# Designing an antibody Fv against the RNF25 RWD domain

The target was the RWD domain of the mouse E3 ubiquitin-protein ligase RNF25.

Target sequence: SEVEVLESIYLDELQVMKGNGRSPWEIFITLHPATAEVQDSQFVCFTLVLRIPVQYPHEVPQISIRNPRGLSDEQIHKISQALGHVAKEGLGTAMLYELIEKGKEILTDN

Starting Fv, numbered sequentially along each chain: VH: QVQLVQSGAEVKKPGASVKVSCKAFGYNIIDFYMHWVRQAPGQGLEWVGWINPDNGNTNYAQKFQGRVTMTRDTSISTAYMELSRLRSDDTAVYYCARSVTPSTPLRIWGQGTMVTVSS VL: DIQMTQSPSSVSASVGDRVTIACRASESVEINLNWYQQRPGKAPQLLIYASFLRRSGVPSRFSGSGSGTDFTLTINSLQPEDFATYYCQQSGGERWTFGGGTKLEIK

Co-folded model of the target and the binder:
């Protein structure tokens, strides 16, 4: 499935809480700018939480931003808005990879 | 539905310029990257570059530096690619296509615009 | 820029055959490798992205693999509608490049 491939791509950076018939799947990943260097810590990051409904991809994931660092409230709002637009555009198709990558791109771009 | 609709075919002489438009329907162009990809008759795909319509930033393939200009008009949801100092080997179909980021794929493509450069 | 070498340039195969198309990058692109299908007279269409992920609606007979520099596209049971040209494309470098394409002819 899409989630299994994402686990292979992001490895230990991605945490998955498996759902059941009552609870949706949740994905947690802490995002850094794509240009962040290991030896030079970037102080800008946030944890993206994607709550995947049973009807996904025919219903968009619920998107939450947790533990933001180095981001203003305005920047957090802009990130959330952009991710919402990408999710809406992806309705009916697998979109989780692009949501994660968009989060990284916004951090890189400011 | 999301759709990219390009301007019509162009015939140009060597040394001229051409400007191809790509009008976006069904989404907000500022949240996505617009790419241009060309294909000469019987040949493969060649990336020309991208524009970020939000801020106007561009990134061009080395081959096109100095000859290509990508712009946009967000008020009419339209991206443009202008190629100058045309040569016969610029004869190609020019596609616009959309990605979410500079590292994610091209999911939505325009129909293509044939540009013919002949003396 | 990152050079993409795609092989073979053409292949002729029968319905039901397994076909493998290779793509090699001159430097690592990690998993930033996409595959497109182009039927004659049509715009390209996305098949596989992030090396492994099928676009929704792409039949399961199409699969992608690889990371770093070496990638493959496999069609496990070739169908008549798979007659097309296939392109790999890297999106990991600063600038994008496509492979030269593989024309798949079905006999």
């Amino acid at each position: 499935s899409e989630v299994e491939v994402l686990e292979s791509i992001y490895l230990d950076e991605l945490q998955v809480m498996k759902g059941n018939g009552r609870s949706p799947w949740e994905i947690f990943i802490t995002l850094h700018p794509a240009t962040a260097e290991v030896q030079d810590s970037q102080f800008v990051c946030f944890t993206l939480v994607l709550r995947i409904p049973v009807q996904y991809p025919h219903e968009v994931p619920q998107i939450s931003i947790r533990n933001p660092r180095g981001l203003s409230d305005e920047q957090i709002h802009k990130i959330s808005q952009a991710l919402g637009h990408v999710a809406k555009e992806g309705l009916g198709t697998a979109m989780l990879y692009e949501l994660i990558e968009k989060g990284k791109e916004i951090l890189t771009d400011n | 539905q999301v759709q990219l609709v390009q301007s019509g075919a162009e015939v140009k002489k060597p040394g001229a310029s051409v400007k191809v438009s790509c009008k976006a329907f069904g989404y907000n162009i500022i949240d996505f990257y617009m790419h241009w990809v060309r294909q000469a008759p019987g040949q493969g795909l060649e990336w020309v570059g991208w524009i970020n319509p939000d801020n106007g930033n561009t990134n061009y393939a080395q081959k096109f530096q100095g000859r290509v200009t990508m712009t946009r008009d967000t008020s009419i949801s339209t991206a443009y690619m202008e190629l100058s100092r045309l040569r016969s080997d610029d004869t190609a179909v020019y596609y616009c296509a959309r990605s979410v980021t500079p590292s994610t794929p091209l999911r939505i493509w325009g129909q293509g615009t044939m540009v013919t450069v002949s003396s | 820029d990152i050079q993409m070498t795609q092989s073979p340039s053409s292949v002729s195969a029968s319905v039901g055959d397994r076909v493998t198309i290779a793509c090699r990058a001159s430097e690592s692109v990690e998993i930033n490798l996409n595959w497109y299908q182009q039927r004659p007279g049509k715009a390209p269409q996305l098949l596989i992205y992030a090396s492994f992920l099928r676009r929704s609606g792409v039949p399961s007979r199409f699969s992608g693999s690889g990371s770093g520099t070496d990638f493959t596209l496999t069609i496990n049971s070739l169908q008549p509608e798979d007659f097309a040209t296939y392109y790999c494309q890297q999106s990991g470098g600063e600038r994008w490049t496509f492979g030269g394409g593989t024309k798949l002819e079905i006999k």

Every structure and binding outcome here came from computation rather than experiment.

## The heavy-chain loops and the central helices

Versus the parent sequence, initially the starting Fv, candidate 1 with heavy-chain p.Asp54Gln and p.Val100Gln was predicted to bind far worse. Heavy-chain Val100 in CDR-H3 had nestled against target Val86, Glu98 and Lys102, whereas Gln100 met target Glu89 and Leu91 in a different pose. A longer, polar side chain may have fitted the original site poorly, though the swap at the peripheral position 54 could also have contributed.

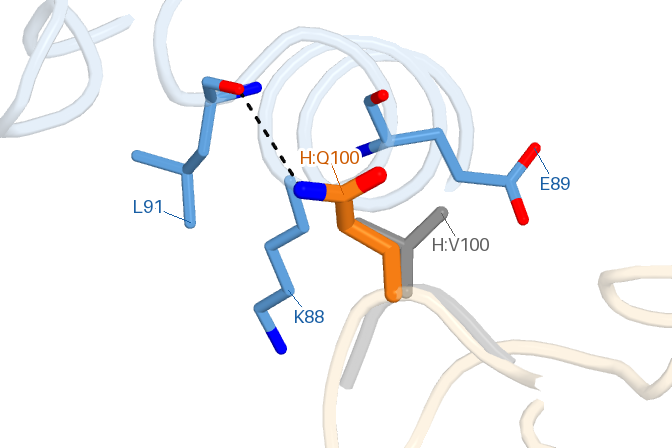
Heavy-chain p.Val100Gln (old side chain gray, new orange) is shown with target Lys88, Glu89 and Leu91 (blue), the old binder overlaid on the new pose. The close-ups each come from a single predicted structure, whose polar contacts are dashed; the description keeps to bonds found in a majority of the models.

With heavy-chain p.Asp31Tyr, p.Asn52Lys and p.Val100His swapped in, candidate 2 ended up a weaker predicted binder. Heavy-chain Tyr31 reached target Ala82, and Lys52 formed a salt bridge with target Asp109. However, His100 lacked valine's packing against target Val86 and Lys102, again suggesting a site suited to a compact hydrophobic residue.

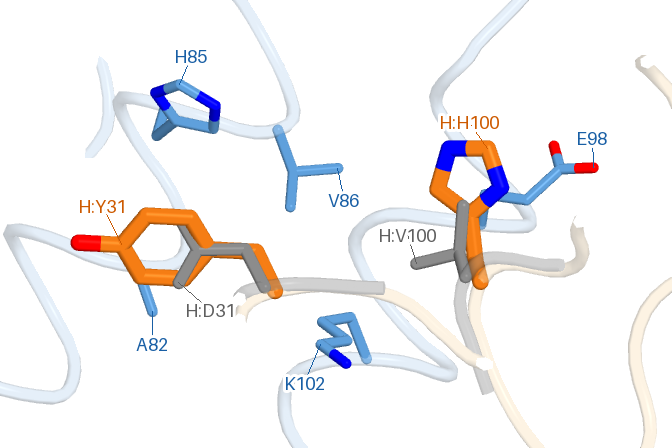
Heavy-chain p.Asp31Tyr and p.Val100His appear with target Ala82, His85, Val86, Glu98 and Lys102.

Candidate 3, combining heavy-chain p.Tyr27Arg and p.Thr104Arg with light-chain p.Ala50Asp, was predicted to underperform the parent sequence greatly. Heavy-chain Thr104 and light-chain Ala50 had both rested on target Tyr97, where added bulk or charge might have been unwelcome. The new complex could not be modelled reliably, so its contacts offered no explanation.

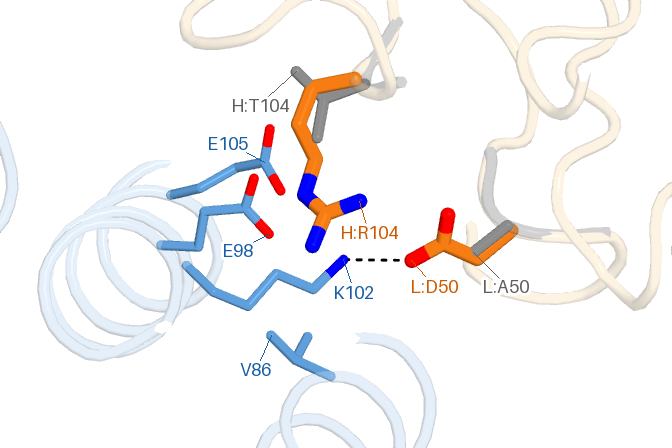
Heavy-chain p.Thr104Arg and light-chain p.Ala50Asp appear with target Val86, Glu98, Lys102 and Glu105, the old binder overlaid on the new pose.

## The polar contacts and the interface rim

When candidate 4 took on heavy-chain p.Tyr27Asp with light-chain p.Asn32Tyr and p.Ser56Leu, its predicted engagement was enhanced, and it became the parent sequence. Heavy-chain Asp27 hydrogen-bonded to target His85, despite lying near the similarly charged target Glu89. Light-chain Tyr32 traded asparagine's hydrogen bond to target Tyr97 for packing and a hydrogen bond with target Glu101. These gains may have outweighed the loss at light-chain position 56, where leucine gave up serine's hydrogen bonds to target Thr93 and Ala94.

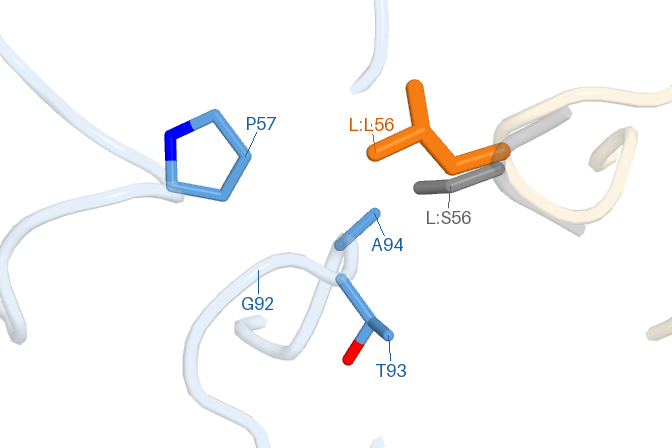
Light-chain p.Ser56Leu is shown with target Pro57, Gly92, Thr93 and Ala94.

Versus this parent, candidate 5 with heavy-chain p.Asp27His, p.Tyr33Lys and p.Arg98Tyr was predicted to bind worse. Heavy-chain His27 hydrogen-bonded to target Glu89, but Tyr98 lost arginine's salt bridge to that residue. Heavy-chain Lys33 paired with target Glu105 while approaching target Lys102, so repulsion may have offset the attraction.

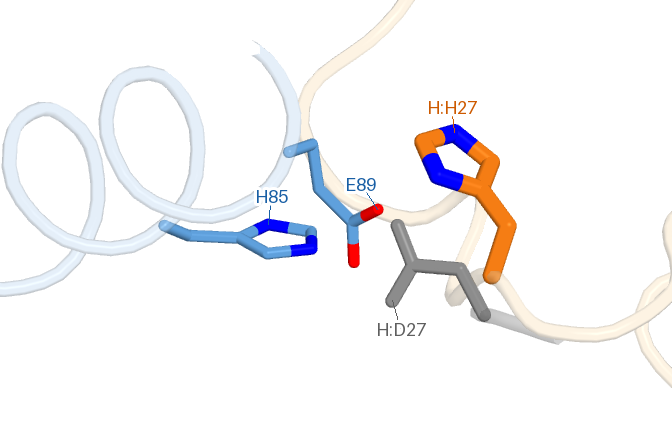
Heavy-chain p.Asp27His appears with target His85 and Glu89.

Swapping in heavy-chain p.Tyr33Arg and p.Thr101Asp with light-chain p.Tyr32Asn left candidate 6 a far weaker predicted binder. The replaced residues had together covered target Glu101, Lys102 and Glu105. The Fv now adopted another pose, with heavy-chain Asp101 salt-bridged to target Lys88 and heavy-chain Arg33 lacking a stable partner. Aspartate plausibly suited the original acidic patch poorly, although it was never tried alone.

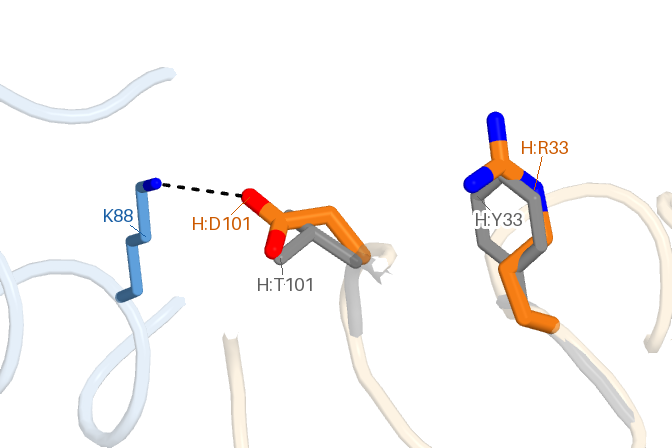
Heavy-chain p.Thr101Asp and p.Tyr33Arg appear with target Lys88, the old binder overlaid on the new pose.

Candidate 7, pairing heavy-chain p.Asp54Gln with p.Arg98His, was predicted to underperform the parent sequence by a wide margin. In that parent, Asp54 and Arg98 had formed salt bridges with target Lys78 and Glu89, respectively. Neither replacement held a lasting contact, so lost charge pairing was a likely cause.

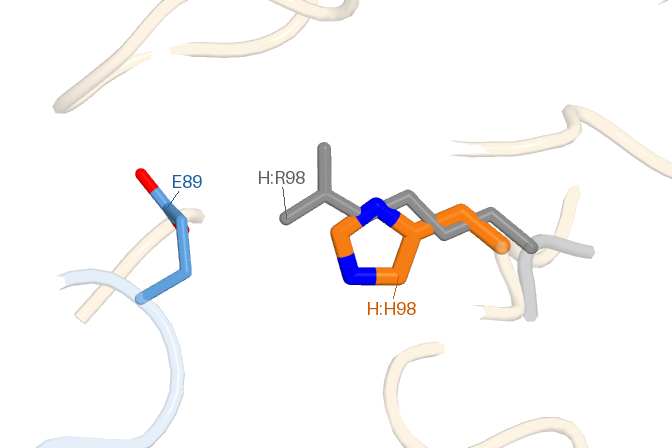
Heavy-chain p.Arg98His is shown with target Glu89.

When candidate 8 took on heavy-chain p.Asp31Tyr and light-chain p.Leu53Ile, its modelled engagement was impaired. Heavy-chain Tyr31 lay against target Ala82 and His85 but lacked aspartate's hydrogen bond to the histidine, and nearby heavy-chain Asp27 lost packing. Light-chain Ile53 exchanged target Tyr97 for Ile9, perhaps because it branches closer to the backbone than leucine.

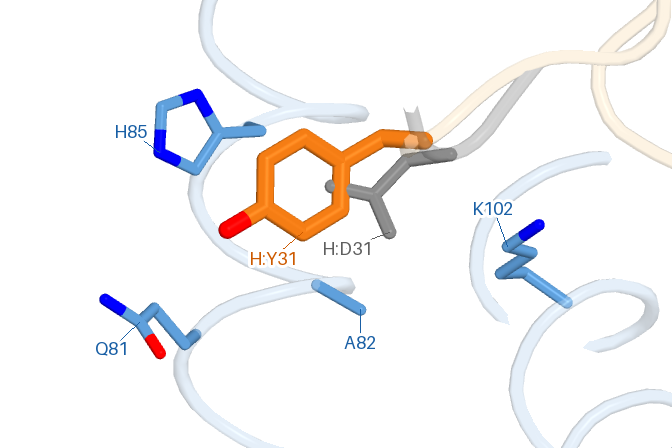
Heavy-chain p.Asp31Tyr appears with target Gln81, Ala82, His85 and Lys102.

## The light-chain loops and the target's first helix

Versus the parent sequence, candidate 9 with heavy-chain p.Asp27Tyr and light-chain p.Ile31Phe was predicted to bind slightly better, and both swaps were carried forward. In CDR-L1, isoleucine had touched target Ile9, while the larger phenylalanine also reached target Tyr10 and Tyr97. Restoring heavy-chain Tyr27 removed a negative charge beside target Glu89, but CDR-H1 lost hydrogen bonds to target His85 and Lys102, possibly limiting the gain.

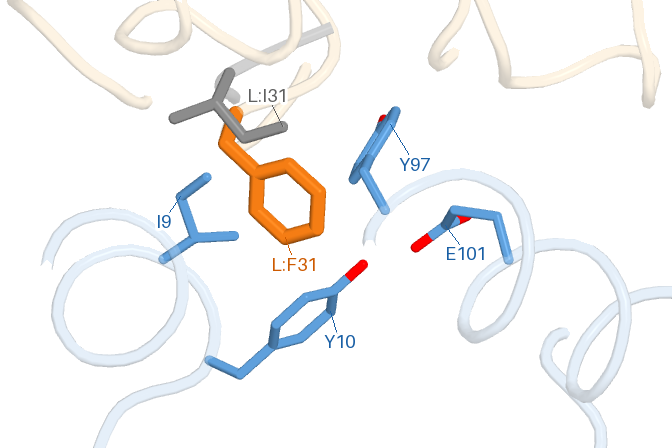
Light-chain p.Ile31Phe is shown with target Ile9, Tyr10, Tyr97 and Glu101.

With light-chain p.Tyr32Lys and p.Arg55Ala swapped in, candidate 10 was expected to bind much like the parent sequence, which was kept. Lys32 gave up tyrosine's hydrogen bonds to target Glu101 and Lys104, while position 55 had no stable contact either way. Renewed heavy-chain contacts with target Val86, Glu89 and Lys102 may have compensated.

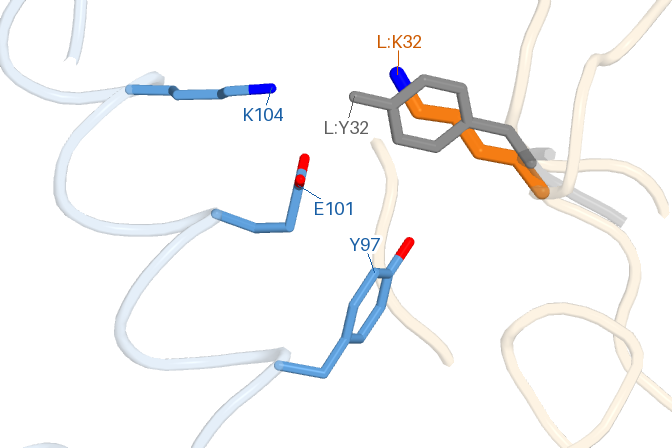
Light-chain p.Tyr32Lys appears with target Tyr97, Glu101 and Lys104.

Candidate 11, combining heavy-chain p.Tyr27Asn with light-chain p.Leu53Phe, roughly matched the parent sequence in predicted binding and was not retained. Both residues at heavy-chain position 27 only grazed target Glu89. Light-chain Phe53 kept leucine's partners and added target Leu6, but the broader hydrophobic contact brought no evident net benefit.

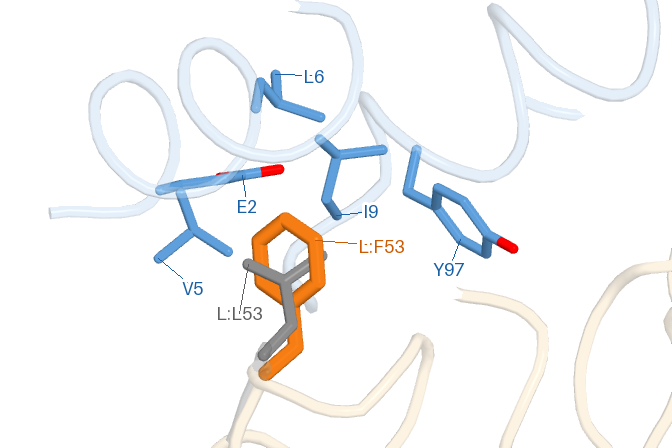
Light-chain p.Leu53Phe is shown with target Glu2, Val5, Leu6, Ile9 and Tyr97.

## The surfaces beneath CDR-H1 and CDR-H3

When candidate 12 took on heavy-chain p.Phe32Tyr and p.Pro105Gln, its predicted engagement was impaired. Tyr32 and Gln105 added hydrogen bonds to target Glu89 and Glu98, respectively. However, heavy-chain Ser103 lost its hydrogen bond to target Glu101, and heavy-chain Thr104 left target Glu98. Proline had made little contact itself, but its rigidity may have positioned these CDR-H3 neighbours.

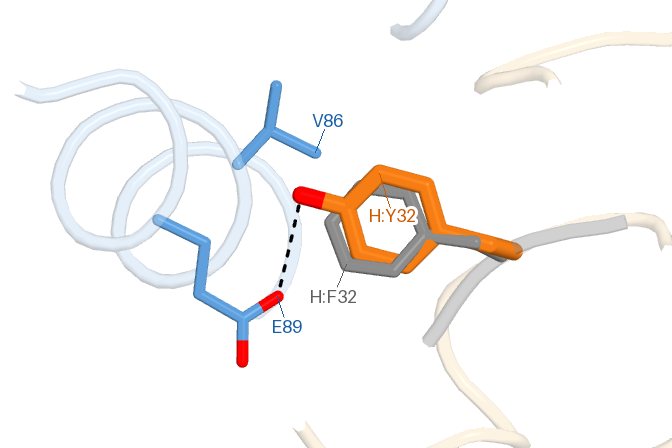
Heavy-chain p.Phe32Tyr appears with target Val86 and Glu89.

Versus the parent sequence, candidate 13 with heavy-chain p.Pro105Leu and light-chain p.Tyr32Lys was predicted to bind slightly worse. Leu105 settled against target Tyr97 and Glu98, while Lys32 again lost tyrosine's hydrogen bonds. Heavy-chain Ser103 and Thr104 suffered the same losses as in candidate 12, supporting a loop-shaping role for proline.

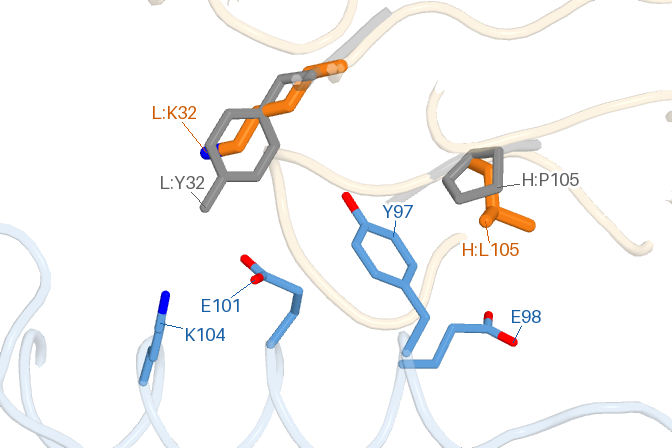
Light-chain p.Tyr32Lys and heavy-chain p.Pro105Leu appear with target Tyr97, Glu98, Glu101 and Lys104.

Swapping in heavy-chain p.Asp31Tyr and light-chain p.Phe52Leu made candidate 14 a stronger predicted binder and the new parent sequence. Heavy-chain Asp31 had by then only brushed target His85. Tyr31 packed against target Ala82 and His85, hydrogen-bonded to the histidine, and restored a backbone hydrogen bond to target Lys102. Light-chain Leu52 kept target Val5 but released Ile9.

The same tyrosine had appeared in candidates 2 and 8, where it removed a hydrogen bond to target His85, whereas here it added one. Its value therefore seemed to depend on the surrounding sequence, though the accompanying swaps could also have explained the difference.

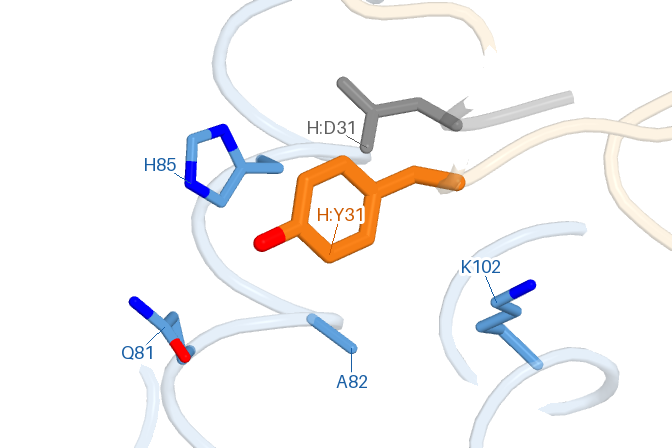
Heavy-chain p.Asp31Tyr is shown with target Gln81, Ala82, His85 and Lys102.

Candidate 15, pairing heavy-chain p.Thr104His with light-chain p.Leu56Tyr, was predicted to underperform the parent sequence greatly. His104 kept threonine's contacts with target Tyr97, Glu98 and Glu101, and Tyr56 leaned on target Thr93. Heavy-chain Tyr27 and Arg107 lost contacts with target Glu89 and Ala94, respectively, but others formed, so the contacts did not explain the size of the drop.

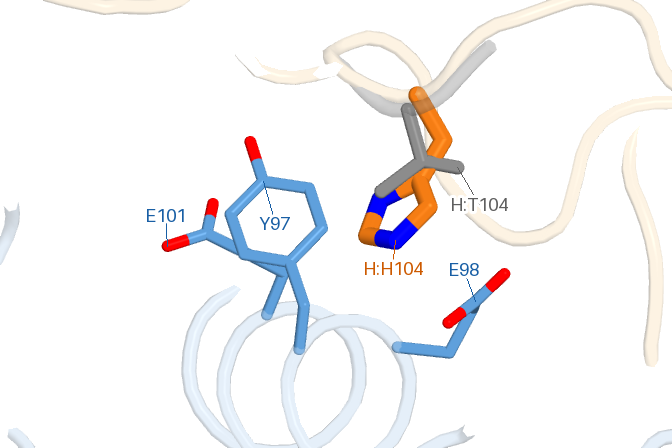
Heavy-chain p.Thr104His appears with target Tyr97, Glu98 and Glu101.

## The whole interface

Candidate 14 was the best design overall, with a confidently modelled interface and far better predicted binding than the starting Fv. It carried heavy-chain p.Asp31Tyr and light-chain p.Ile31Phe, p.Asn32Tyr, p.Phe52Leu and p.Ser56Leu.

Final sequence: VH: QVQLVQSGAEVKKPGASVKVSCKAFGYNIIYFYMHWVRQAPGQGLEWVGWINPDNGNTNYAQKFQGRVTMTRDTSISTAYMELSRLRSDDTAVYYCARSVTPSTPLRIWGQGTMVTVSS VL: DIQMTQSPSSVSASVGDRVTIACRASESVEFYLNWYQQRPGKAPQLLIYASLLRRLGVPSRFSGSGSGTDFTLTINSLQPEDFATYYCQQSGGERWTFGGGTKLEIK

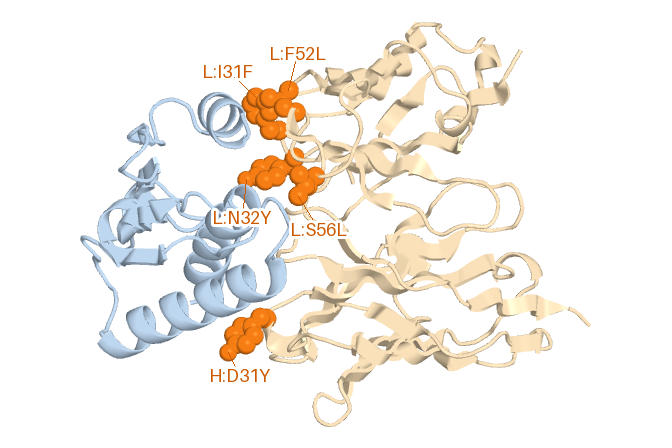
The final complex shows the target in pale blue and the binder in pale orange, with side chains changed from the start as orange spheres.

At the centre, the predictions favored compact, uncharged heavy-chain Val100, Thr101 and Thr104 against target Val86 and the helix from Tyr97 to Glu105. Heavy-chain Pro105 apparently shaped that loop, and Arg107 supplied a salt bridge to target Glu98. Aromatic heavy-chain residues at positions 31, 32 and 33 covered target His85, Glu89 and Glu105.

On the light-chain side, the predictions favored hydrophobic residues at positions 31, 52 and 53 against the target's first helix, with Tyr49 and Ala50 on target Tyr97. Light-chain Tyr32 bonded to target Glu101 but appeared replaceable.

The predictions disfavored combinations that put bulk or charge at heavy-chain positions 100, 101 or 104, made position 33 basic, or removed Pro105. They also disfavored those replacing heavy-chain Asp54 or Arg98, although neither held a steady contact in the final model. Because swaps always came in groups, each positional preference remained an inference.